User: Which surface of the target does this 63-residue minibinder cover? The target is an RNase H type-1 domain-containing protein from Betaproteobacteria.

Target: MTATAIPPQITPPAEWQLWFDGSAQPNPGRLGLGAVLVGPLGQRQDYSAQAPGHGCNNEAELLALGKALELARQAGARHLVLRGDSDFAVRHLRGEAVTQVARLKVLIAAIRAQLDGFASARLEWVPRHRNPDADRLSRAALGLPDKPAEWPGIKRRRKRP

Starting binder: QKEPQYLIDMKRFIRFMKPDGVTNPEVLLKEFADNFPKVEGDFKGFEDFKKEFLRVAKEELAQ

Predicted complex (target, then binder):
């Protein structure tokens, strides 16, 4: 009887959890980026910064996503889940929608290239109330207060652009 | 304000996209809806909103 090799133990990959959000105020306007990164050992990094230039809300969301990926790479992440409340980002990165705006095409292509650089990466949509930290960080980058909770029967004041 | 906020947003958005060469009203409509998922106004549905957006885009692009 020949001895058989013991198969190697297979452990689940260590996975980073990422959240992203972008804000443009006014929209279009200045671009605020927010991201939260949580490593598999509970390491946490918050990111809040204004991006250069002006753009619309969807551009801010793509830039925030790209920045979250850059920070994850710098942290040594190989496996990650990205979460955000941007239907636009999720649909376009999954190839379920196409934009004809040239600079958004460039951003989407760059983000796809970043994603390909990880051993595994998943993009998941979450509702806004499950993305509060990234939303707060993106608004804080522009000096905006936290968005007040909507209460039934309370009218919001009209804002000027 | 004399104009409702949605109209201000529509005009500003169309003017912002124009230098990027985005001048097809249907393309503008899709991009606007993606960037403004909640629009406050007395619209009776998406078709009513779409008619108003295309009207505004035609006027803004003619300038």
């Amino acid at each position: 009887m020949t001895a058989t090799a013991i198969p190697p133990q297979i452990t689940p990959p260590a996975e980073w959890q990422l959240w992203f959000d972008g804000s443009a105020q006014p929209n279009p306007g200045r671009l605020g980026l927010g991201a939260v990164l949580v490593g598999p050992l509970g390491q946490r990094q918050d990111y809040s910064a204004q991006a250069p230039g002006h753009g619309c809300n969807n551009e801010a969301e793509l830039l925030a996503l790209g920045k979250a990926l850059e920070l994850a790479r710098q942290a040594g992440a190989r496996h990650l889940v990205l979460r955000g409340d941007s239907d636009f980002a999720v649909r376009h990165l999954r190839g379920e929608a196409v934009t004809q705006v040239a600079r958004l095409k460039v951003l989407i292509a760059a983000i796809r290239a970043q994603l390909d650089g990880f051993a595994s990466a998943r993009l998941e949509w979450v509702p806004r109330h499950r993305n509060p930290d990234a939303d707060r960080l993106s608004r804080a980058a522009l000096g905006l207060p936290d968005k007040p909770a909507e209460w039934p029967g309370i009218k919001r004041r009209r804002k000027r652009p | 304000q004399k104009e409702p906020q949605y109209l201000i947003d529509m005009k500003r958005f169309i003017r912002f996209m124009k230098p990027d060469g985005v001048t097809n009203p249907e393309v503008l409509l899709k991009e606007f809806a993606d960037n403004f998922p909640k629009v406050e106004g007395d619209f009776k549905g998406f078709e009513d909103f779409k008619k108003e957006f295309l009207r505004v885009a035609k006027e803004e692009l003619a300038q």

Advisor: It covers the target's Pro26 to Pro28 loop, the stretches from His54 to Asn58 and Val98 to Arg103, and a helix bearing Phe88, Arg91 and His92. The binder's first two helices make most of the contacts. All structures and effects here come from computation, not experiment.

User: Which way does affinity move on changing the binder's glutamine 1 to aspartate and glutamate 31 to aspartate?

Advisor: Sharply downward, by prediction. Binder Gln1 has no stable contact, but Glu31 hydrogen-bonds to target Thr99 and rests against Val101. The mutant cannot be placed reliably. Aspartate may be too short to reach Thr99, though the two changes cannot be separated.

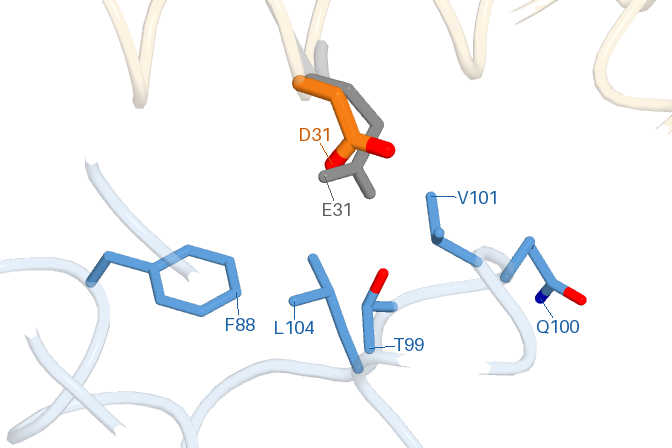
Glutamate 31 to aspartate near target Thr99, Gln100 and Val101, with the old side chain gray, the new one orange and target residues blue. Here and below, any dashes link polar atoms that lie close in one sampled model; the description keeps to bonds found in a majority of the models.

User: Any binding penalty from methionine 17 to glutamate?

Advisor: Yes, a large predicted penalty. Met17, in the binder's first helix, lies against target Val101, and the mutant has no convincing bound arrangement. Burying a charge against valine is probably costly.

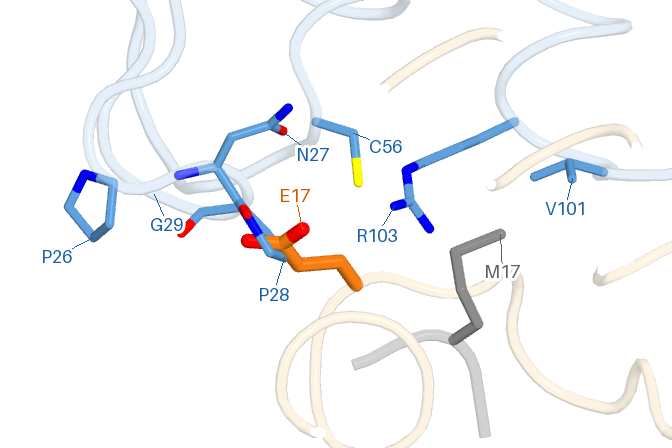
Methionine 17 to glutamate, overlaid on the earlier pose, with target Cys56, Val101 and Arg103.

User: Would the phenylalanine 36 to proline mutant be a stronger or weaker candidate?

Advisor: Much weaker, the predictions suggest. Phe36, in a binder loop, leans on target Asn27; with proline, the docking becomes uncertain. Losing the aromatic ring or constraining the backbone could be responsible.

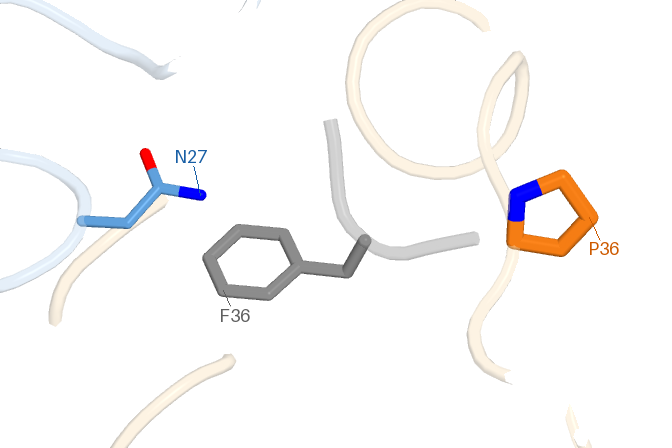
Phenylalanine 36 to proline, overlaid on the earlier pose, beside target Asn27.

User: Is it true that asparagine 35 to tyrosine with phenylalanine 36 to leucine would leave binding unaffected?

Advisor: No, predicted binding drops steeply. Binder Asn35 sits against target Cys56 and hydrogen-bonds to the backbone of Asn57 and Asn58, and to the Asn58 side chain. No dependable complex emerges for the mutant. Tyrosine may be too bulky for that polar niche, while leucine may cover target Asn27 less well.

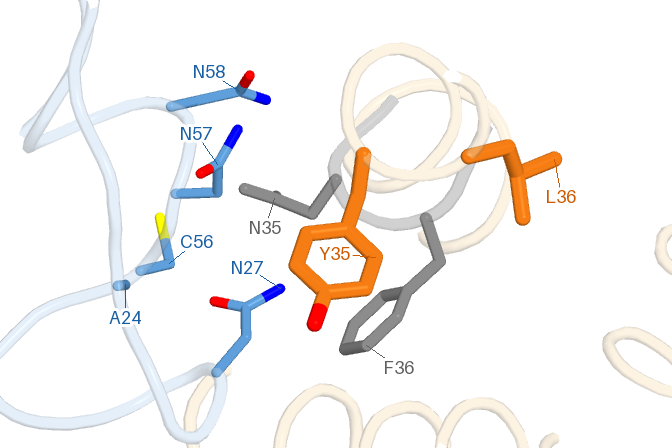
Asparagine 35 to tyrosine and phenylalanine 36 to leucine, with target Asn27, Cys56, Asn57 and Asn58.

User: Does asparagine 35 to threonine give better affinity than the running best has?

Advisor: No, poorer predicted affinity. Binder Thr35 still touches target Cys56, and its backbone hydrogen-bonds to Asn57, but the bonds to target Asn27 and Asn58 disappear. The binder shifts, and its Glu31 gains a hydrogen bond to the target's Gln100 backbone. That apparently cannot replace asparagine's amide, which both donates and accepts hydrogen bonds.

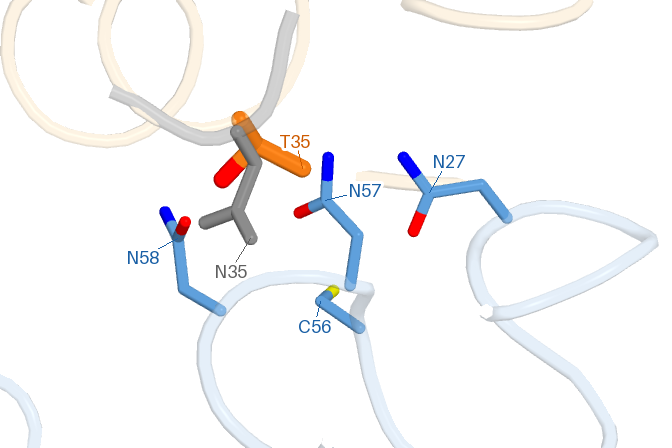
Asparagine 35 to threonine, with target Asn27, Cys56, Asn57 and Asn58.

User: Characterise the effect of isoleucine 8 to leucine with aspartate 34 to asparagine.

Advisor: Unfavourable: modelled binding suffers. Binder position 8 makes no lasting contact either way. Asn34 stays against target Phe88 but lacks Asp34's salt bridge to target Arg91 and backbone hydrogen bond to Asn58. Binder Lys30 also loses its bond to target His92. The missing charge is a plausible cause, though leucine may contribute.

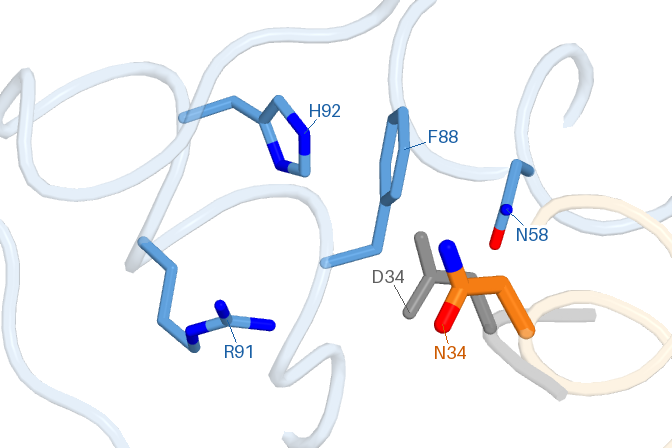
Aspartate 34 to asparagine, with target Asn58, Phe88, Arg91 and His92.

User: Which direction does affinity take with phenylalanine 36 to glutamine?

Advisor: Far downward, as computed. The ring that meets target Asn27 is gone, and the binder has no trustworthy placement. Since flexible glutamine and rigid proline both fare badly, the aromatic surface itself probably matters.

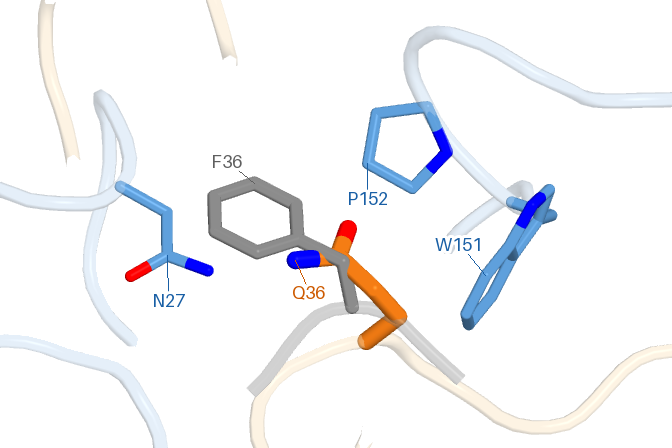
Phenylalanine 36 to glutamine, with target Asn27, Trp151 and Pro152.

User: Any penalty from phenylalanine 16 to tyrosine with aspartate 34 to asparagine?

Advisor: Yes, a predicted penalty. Binder Phe16 nestles among target Pro28, His54, Gly55, Cys56 and Arg103. Tyrosine gives up His54 but adds hydrogen bonds to target Glu59 and Arg103. Binder Asn34 again keeps only target Phe88, and Lys30 again loses target His92. The recurring losses cast suspicion on Asn34, leaving tyrosine's own effect unknown.

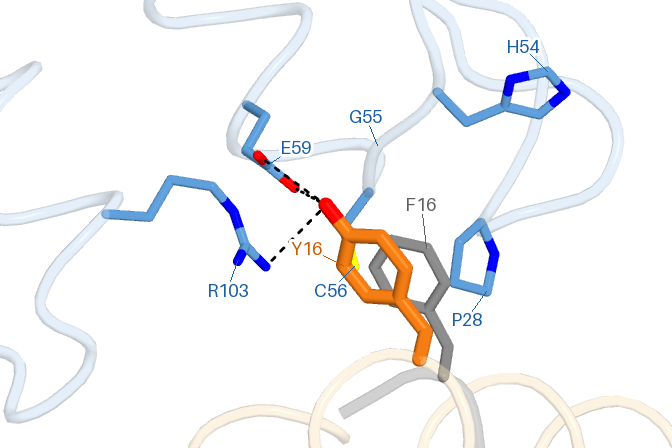
Phenylalanine 16 to tyrosine, with target Pro28, His54, Glu59 and Arg103.

User: Would proline 19 to glycine with asparagine 24 to aspartate make a stronger or weaker candidate?

Advisor: Stronger, according to the predictions, and this mutant replaces the starting design as the running best. Neither binder position, 19 in the first helix or 24 in the following loop, holds a target contact before or after. Contacts therefore do not explain the gain, and neither change can take sole credit.

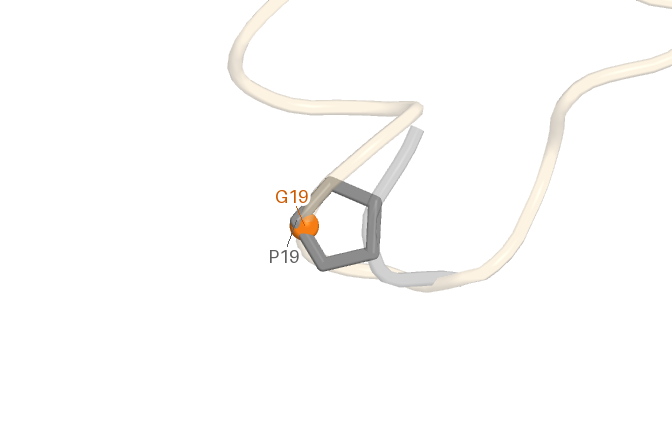
Proline 19 to glycine, with no target residue close enough to draw.

User: Is it true that proline 25 to glutamate would leave binding unaffected?

Advisor: No, binding is expected to rise, so Glu25 joins Gly19 and Asp24 in the running best. Neither proline nor glutamate steadily touches the target here. Glutamate may suit the beginning of the binder's second helix, where negative charge is generally stabilising, but that is an inference.

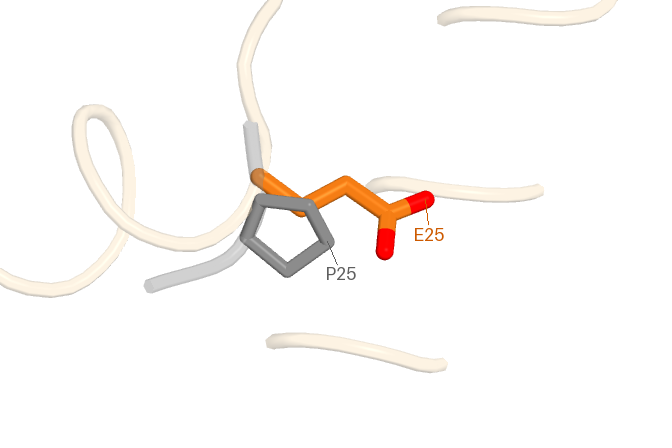
Proline 25 to glutamate, with no target residue within drawing range.

User: Does phenylalanine 16 to aspartate with asparagine 35 to valine give better affinity than the running best has?

Advisor: No, far poorer computed affinity. The mutant has no credible docked position. Aspartate puts a charge where the binder's ring covers target Pro28 and His54 to Cys56, while valine's side chain cannot hydrogen-bond to target Asn57 or Asn58. Either loss might suffice.

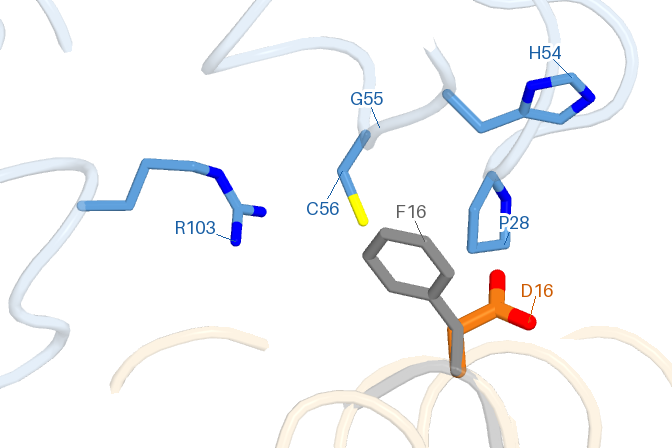
Phenylalanine 16 to aspartate, overlaid on the earlier pose, with target Pro28, His54, Gly55 and Cys56.

User: Characterise the effect of arginine 12 to alanine with phenylalanine 36 to leucine.

Advisor: Very unfavourable: predicted binding suffers greatly. Binder Arg12 lies along target Pro28, and Phe36 against neighbouring Asn27. With both shortened, the binding mode is unresolved. Reduced coverage of that target loop is a likely reason, though each change's share is unknown.

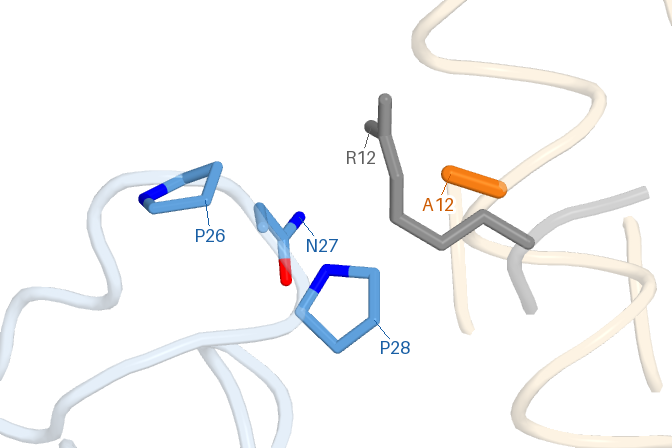
Arginine 12 to alanine, with target Pro26, Asn27 and Pro28.

User: Where does affinity go with alanine 33 to leucine?

Advisor: Steeply downward, in the prediction. Ala33, in the binder's second helix, only grazes target Arg160. Leucine makes no persistent contact, while binder Arg12 picks up target Pro26. These small differences do not explain so large a drop.

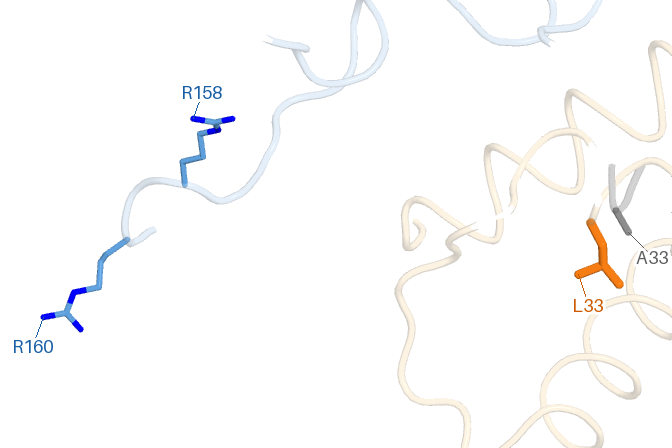
Alanine 33 to leucine, with target Arg158 and Arg160.

User: Any binding penalty from glutamate 40 to aspartate?

Advisor: Yes, a penalty is predicted. Neither residue, in the binder's third helix, consistently reaches the target, so contacts offer no explanation. Aspartate's lower tendency to form helices might play a part.

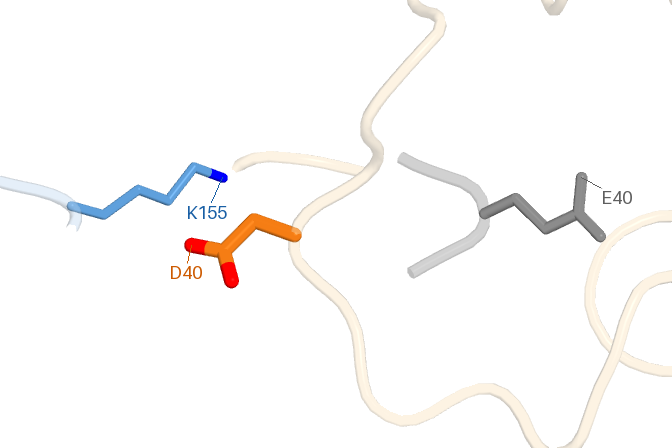
Glutamate 40 to aspartate near target Lys155, with the old binder overlaid on the new pose.

User: Would the aspartate 20 to glutamate mutant be a stronger or weaker candidate?

Advisor: Much weaker, as modelled. Both residues form a salt bridge from the binder's first helix to target Arg103, and binder Arg12 gains contact with target Pro26. The contacts leave the decline unexplained, though the longer side chain may fit less comfortably.

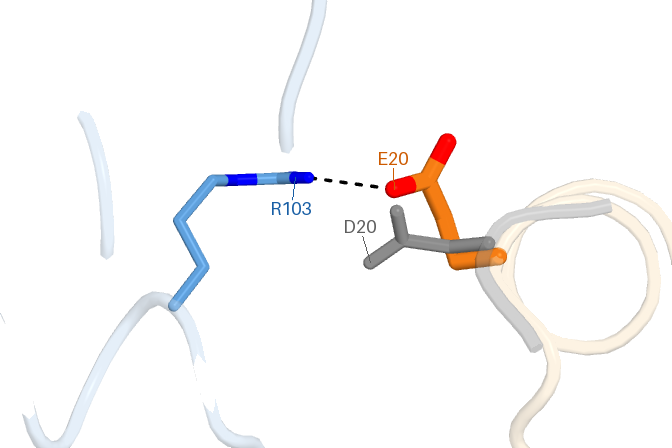
Aspartate 20 to glutamate, beside target Arg103.

User: Is it true that arginine 12 to threonine with glutamate 40 to leucine would leave binding unaffected?

Advisor: No, computed binding falls a long way. Binder Thr12 touches target Pro28 as arginine does, and position 40 still has no regular partner. The contacts reveal neither the cause nor which change is responsible.

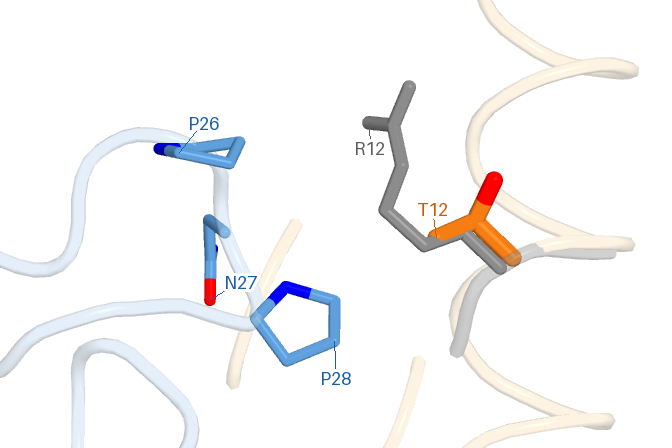
Arginine 12 to threonine, with target Pro26, Asn27 and Pro28.

User: Which design is best overall, and what does this target want from a binder?

Advisor: The best carries proline 19 to glycine, asparagine 24 to aspartate and proline 25 to glutamate: QKEPQYLIDMKRFIRFMKGDGVTDEEVLLKEFADNFPKVEGDFKGFEDFKKEFLRVAKEELAQ

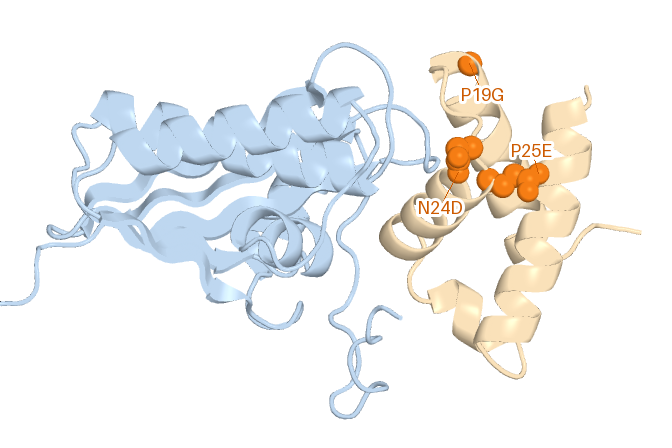
The whole final complex, with the target pale blue, the binder pale orange and side chains that differ from the start as orange spheres.

Its interface is confidently modelled and its predicted binding is far better than the starting design's, although none of the changed residues steadily contacts the target.

The predictions favour aromatic rings at binder positions 16 and 36, against target Pro28 and Asn27 respectively, with Arg12 also on Pro28. Hydrophobic binder residues Phe13 and Met17 cover target Cys56 and Val101.

Among polar residues, they favour binder Asn35 for hydrogen bonds to target Asn57 and Asn58, and short, acidic Asp20 opposite target Arg103. The best design also pairs binder Lys30, Glu31 and Lys38 with target His92, Thr99 and Glu150, respectively. It keeps Asp34 against target Phe88 and Asn58, though without the initial salt bridge to Arg91.

The predictions argue against glutamate at binder position 17 or 20, leucine at 33, threonine at 35, aspartate at 40 and removing the ring at 36. They favour preserving the contact face while adjusting the region where the binder's first helix turns into its second.